The target is the flagellar FliJ protein from Listeria.

Target sequence: MTEESRRIRRKQEEEEAVFLREKQGLMNQGEALYQQKIETIRALDDLADRTRYYLQDFVADRSDLNQAFHMIGSASDEVTMVYRKEEDALTYKIEELEKKHRKKQAEYEQELLDTRGEQ

Starting binder sequence: SNKEVVREFRDIVERTIEELKKAGASKEVKHQYASQFLALFGALVASGKLTSRSIYDLTEILLEALALLFFEQ

All structures and changes in binding described here are computed predictions, not measurements.

## Variant 1

The prediction for tyrosine 56 to phenylalanine, glutamate 60 to aspartate and phenylalanine 70 to isoleucine is a large loss of binding. In the starting binder, Tyr56 lies against target Glu39, Thr40 and Ala43, Glu60 grazes target Ala43, and Phe70 covers target Tyr54 and Leu55. The variant has no reliable pose, and no single replacement can be blamed. The starting binder remains the reference.

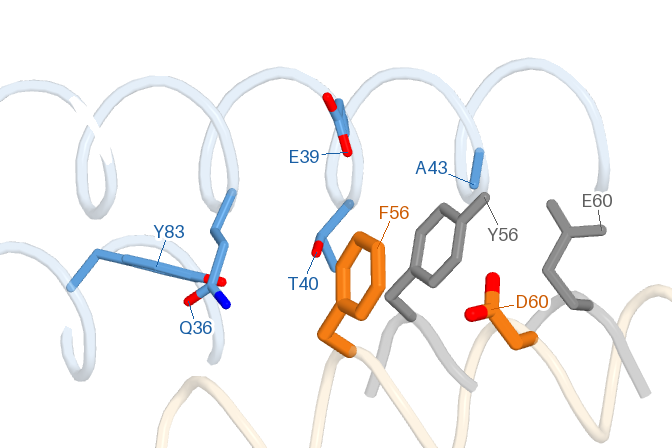
Tyrosine 56 to phenylalanine and glutamate 60 to aspartate (old side chains gray, new orange), near target Glu39, Thr40 and Ala43 (blue). The close-ups each come from a single predicted structure, whose polar contacts are dashed; a bond that most other predictions lack is treated as absent in the text.

## Variant 2

Built from the reference, the leucine 66 to tyrosine variant is predicted to be a much weaker binder. Leu66 rests against target Arg50 and Tyr54. The new complex cannot be modelled with confidence, but a rigid ring may be too bulky for that space. Leucine stays.

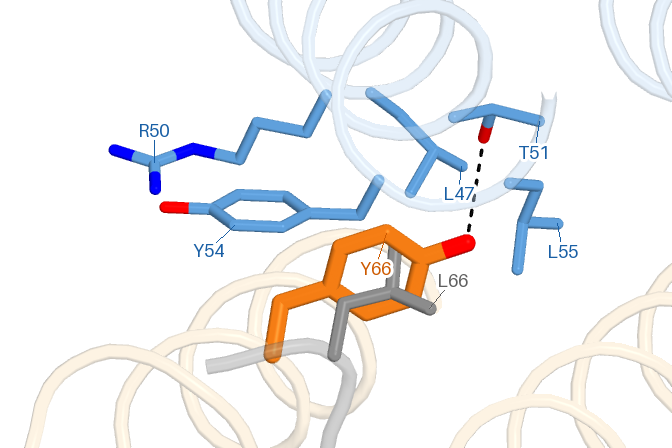
Leucine 66 to tyrosine, near target Arg50 and Tyr54.

## Variant 3

Against the reference, glutamate 28 to isoleucine, threonine 59 to alanine and leucine 66 to glutamine compute as far worse and are dropped. Glu28 contacts target Phe58, Thr59 meets target Ala43, Leu44 and Leu47, and Leu66 meets target Arg50 and Tyr54. Shrinking position 59 or making 66 polar could weaken this packing, though there is no dependable pose to check.

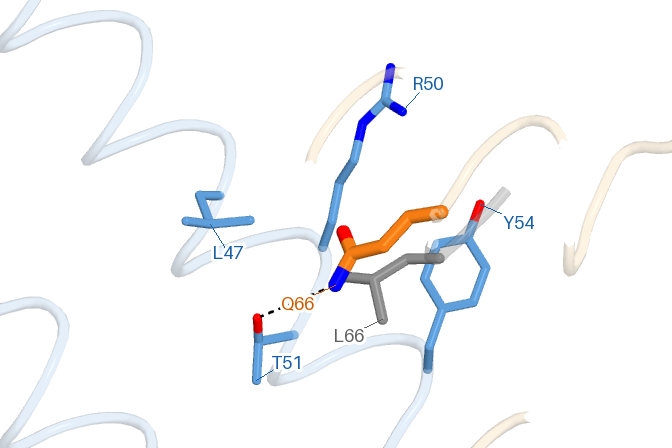
Leucine 66 to glutamine, near target Arg50 and Tyr54.

## Variant 4

Together, leucine 38 to lysine, alanine 67 to isoleucine and phenylalanine 70 to tyrosine sharply weaken predicted affinity. Leu38 sits among target Leu47, Ala68 and Ile72, Ala67 skims target Tyr54, and Phe70 covers target Tyr54 and Leu55. Burying a charge at 38 is a plausible cause, but it is not isolated and the variant's placement is uncertain. The reference stands.

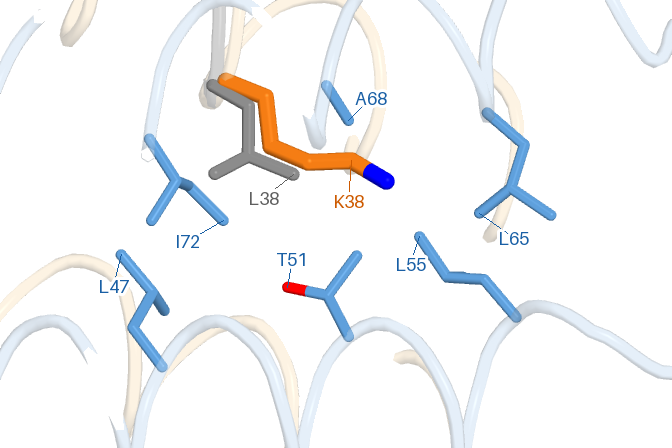
Leucine 38 to lysine, laid onto the reference pose, near target Leu47, Ala68 and Ile72.

## Variant 5

The prediction for serine 35 to leucine is a gain in binding. On the binder's second helix, Ser35 contacts only target Asp64. Leucine keeps that contact and also reaches target Leu55, probably burying hydrophobic surface that the small, polar serine leaves open. This variant becomes the reference.

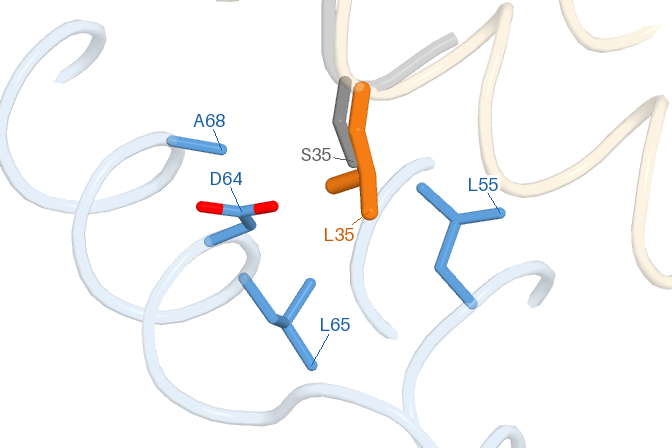
Serine 35 to leucine, near target Leu55 and Asp64.

## Variant 6

With histidine 31 to valine, leucine 63 to phenylalanine and leucine 66 to methionine, the modelled binder is neither stronger nor weaker than the reference. Val31 gives up a hydrogen bond to the backbone of target Leu55 but reaches target Val59. Phe63 loses target Leu47 and adds a backbone hydrogen bond to target Arg50, while Met66 keeps leucine's partners. Binder Leu38 also shifts its contacts. Gains and losses may cancel, and nothing is carried forward.

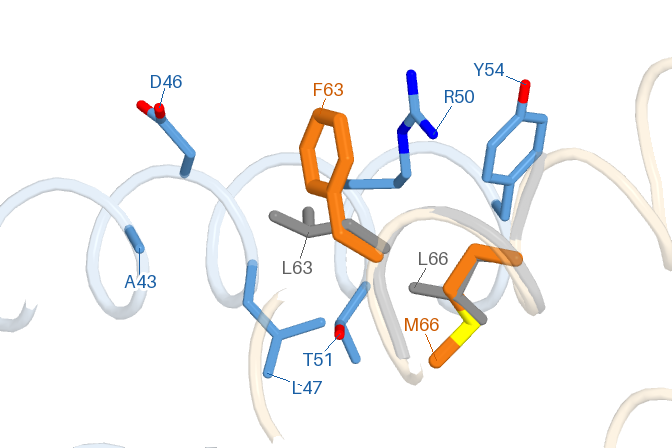
Leucine 63 to phenylalanine and leucine 66 to methionine, near target Asp46, Arg50 and Tyr54.

## Variant 7

Compared with the reference, arginine 53 to glutamine, alanine 67 to aspartate and phenylalanine 71 to glycine compute as better. On the third helix, Ala67 hardly reaches target Tyr54, whereas Asp67 hydrogen bonds to it and forms a salt bridge with target Arg50. Position 53 still contacts target Gln36, and loop position 71 still only brushes target Tyr54. The new polar contacts may help, but the gain belongs to the group. All three enter the reference.

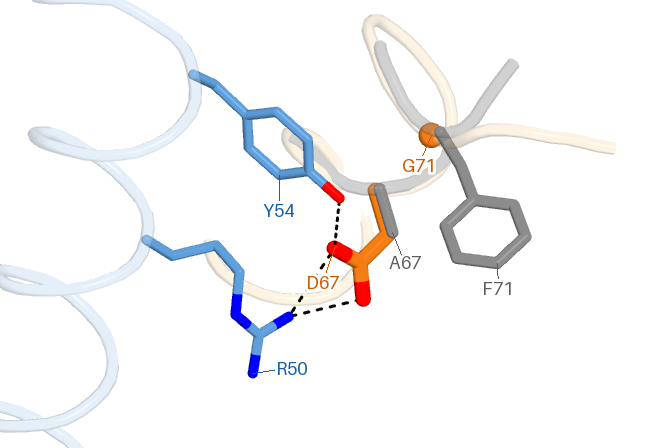
Alanine 67 to aspartate and phenylalanine 71 to glycine, near target Arg50 and Tyr54.

## Variant 8

Histidine 31 to alanine with serine 52 to isoleucine greatly improves predicted affinity. Ser52 offers only a backbone hydrogen bond to target Thr40, while Ile52 nestles among target Gln36, Thr40, Val79, Val82 and Tyr83. Ala31 loses target Leu55 but keeps Phe58, and binder Leu35 and Phe70 now reach target Val59 and Phe58, respectively. Filling the largely hydrophobic pocket at 52 is the likelier explanation, although a smaller residue at 31 may let its neighbours settle closer. Both replacements join the reference.

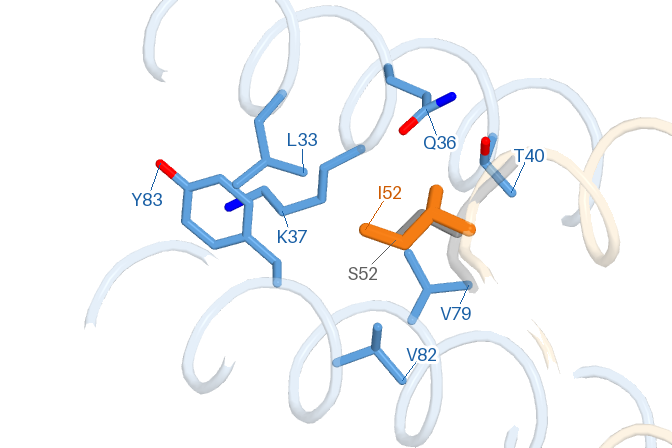
Serine 52 to isoleucine, near target Gln36, Thr40, Val79, Val82 and Tyr83.

## Variant 9

The prediction for isoleucine 12 to tyrosine, leucine 50 to alanine and leucine 63 to asparagine is essentially no change. Binder position 12 has no stable contact, and binder position 50 only grazes target Val82. Asn63 keeps leucine's contacts with target Asp46, Leu47 and Arg50 and adds hydrogen bonds to the target backbone at Ala43 and Leu47. These may only repay the cost of taking an amide out of water. The reference is retained.

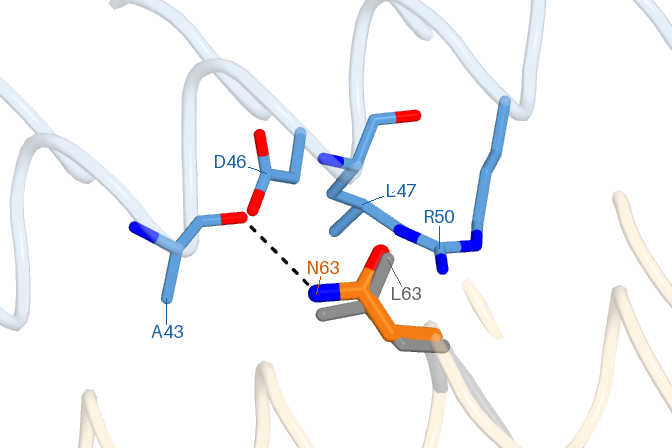
Leucine 63 to asparagine, near target Ala43, Asp46, Leu47 and Arg50.

## Variant 10

The variant carrying tyrosine 56 to glutamine and glutamate 72 to alanine is expected to bind about as well as the reference. Gln56 loses the ring's contacts with target Glu39 and Ala43 but hydrogen bonds to target Thr40, perhaps an even trade. Binder position 72 makes no lasting contact either way. Neither replacement is kept.

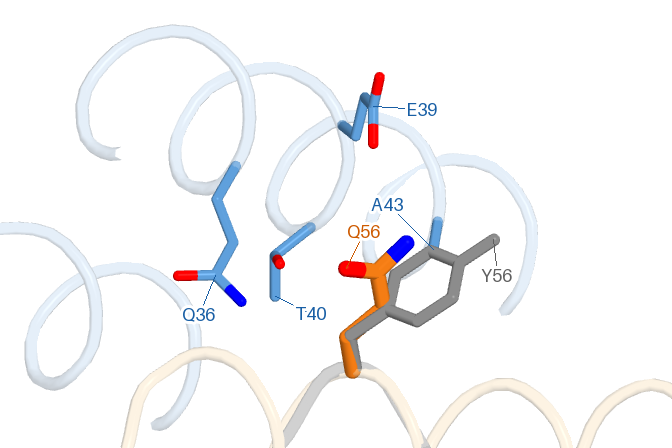
Tyrosine 56 to glutamine, near target Glu39, Thr40 and Ala43.

## Variant 11

Set against the reference, lysine 21 to glutamate, valine 29 to glutamate and glutamine 53 to arginine compute as equivalent and are not adopted. Positions 21 and 29 have no steady target partner. Arg53 hydrogen bonds to target Gln36 just as Gln53 does, suggesting that either long polar side chain serves.

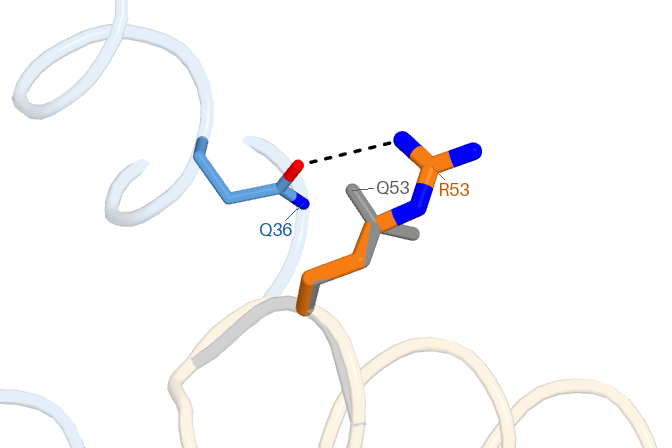
Glutamine 53 to arginine, near target Gln36.

## Variant 12

Leucine 38 to isoleucine leaves predicted affinity about where it is. The side chain's contacts move from target Leu47 and Ile72 to target Thr51 and Ala68. This mostly nonpolar patch appears to accept either shape, and the reference keeps leucine.

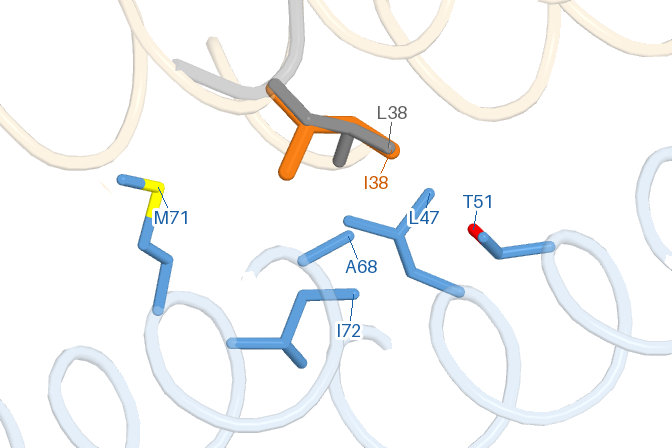
Leucine 38 to isoleucine, near target Leu47, Thr51, Ala68 and Ile72.

## Variant 13

For alanine 34 to valine, the prediction is no appreciable change in binding. Both residues touch target Leu55. Binder Ala31 regains that partner too, while binder Leu38 loses target Leu47, so the added bulk seems only to redistribute the packing. Alanine stays.

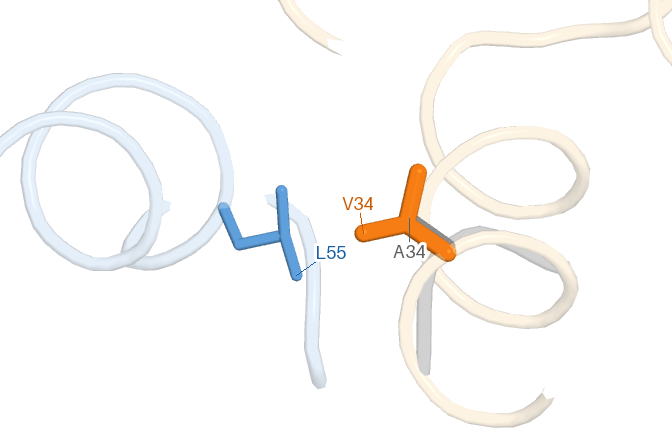
Alanine 34 to valine, near target Leu55.

## Variant 14

Built with lysine 30 to glutamine and leucine 63 to isoleucine, this variant is predicted to be neither stronger nor weaker. Position 30 has no consistent contact, and Ile63 meets target Asp46, Leu47 and Arg50 as leucine does. The preserved contacts fit the result, and the reference is unchanged.

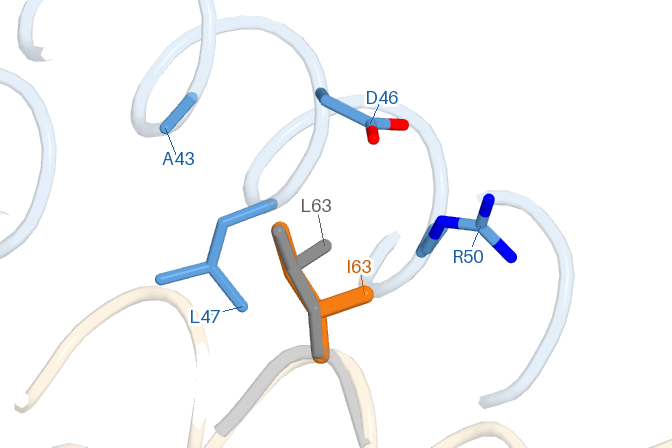
Leucine 63 to isoleucine, near target Asp46, Leu47 and Arg50.

## Variant 15

Relative to the reference, aspartate 67 to valine computes as equivalent. The salt bridge to target Arg50 and the hydrogen bond to target Tyr54 give way to glancing contacts, so the contacts alone do not explain the result. Exposed polar pairs often contribute little because water competes for them, which cautions against crediting Asp67 with the gain in variant 7. Aspartate remains.

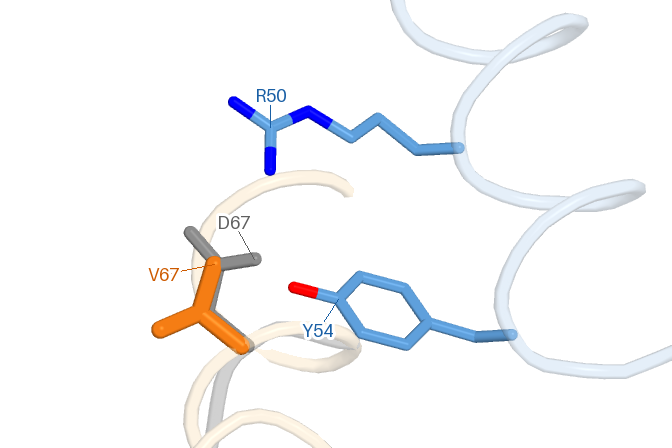
Aspartate 67 to valine, near target Arg50 and Tyr54.

## Variant 16

Leucine 66 to isoleucine with glutamate 72 to methionine leaves expected affinity much the same. Ile66 holds target Tyr54 but loses target Arg50, and binder Asp67 loses its hydrogen bond to that tyrosine. Met72, like the glutamate, finds no stable partner. Aliphatic contact with target Tyr54 may be enough at 66. The reference stands.

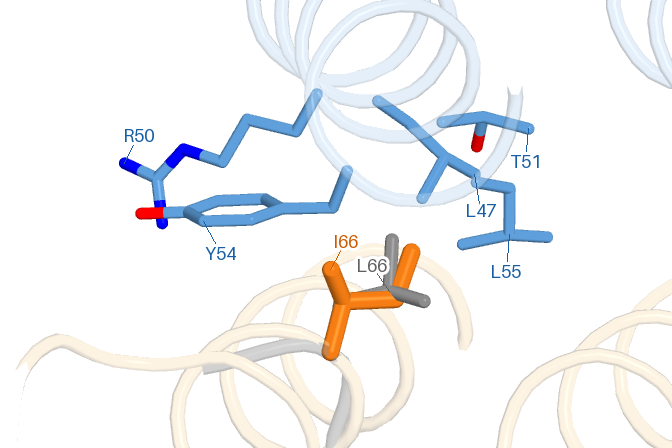
Leucine 66 to isoleucine, near target Arg50 and Tyr54.

## The resulting design

The best design is variant 8, predicted to bind far better than the starting binder. It differs from the start by carrying Ala31, Leu35, Ile52, Gln53, Asp67 and Gly71.

Final sequence: SNKEVVREFRDIVERTIEELKKAGASKEVKAQYALQFLALFGALVASGKLTIQSIYDLTEILLEALDLLFGEQ

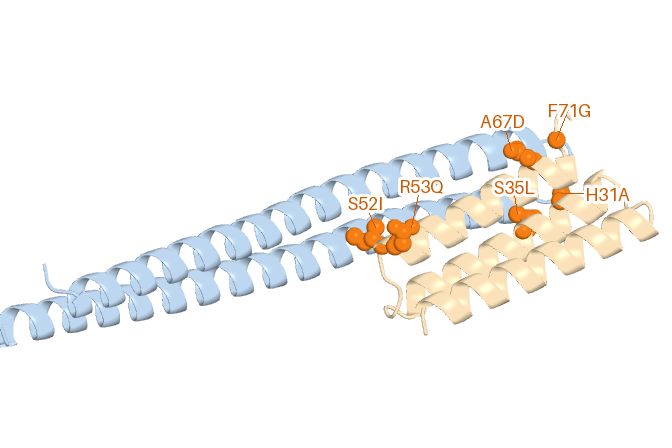
The final complex, with the target pale blue, the binder pale orange and side chains that differ from the start as orange spheres.

## What FliJ wants from a binder

The predictions favor a long, mostly hydrophobic face on the binder's second and third helices. At one end, they favor leucine at 35 against target Leu55 and Val59, the only gain traced to a single replacement. At the other, they favor isoleucine at 52 against target Val79, Val82 and Tyr83, tested together with a small alanine at 31. In between, binder Leu38, Phe41, Thr59 and Leu62 cover target Leu44, Leu47, Ile72 and Ala75, though 41 and 62 are untested.

Position 38 accepts leucine or isoleucine, and 66 suits a medium-sized nonpolar side chain such as leucine, methionine or isoleucine. Positions 34, 53, 63 and 67 are more permissive, and extra hydrogen bonds at 56 or 63 bring no evident predicted benefit.

The clearest thing to avoid is tyrosine at 66. Lysine at 38, alanine at 59, glutamine at 66 and replacements of Phe70 also deserve caution, although each appears only within a combination predicted to bind far worse.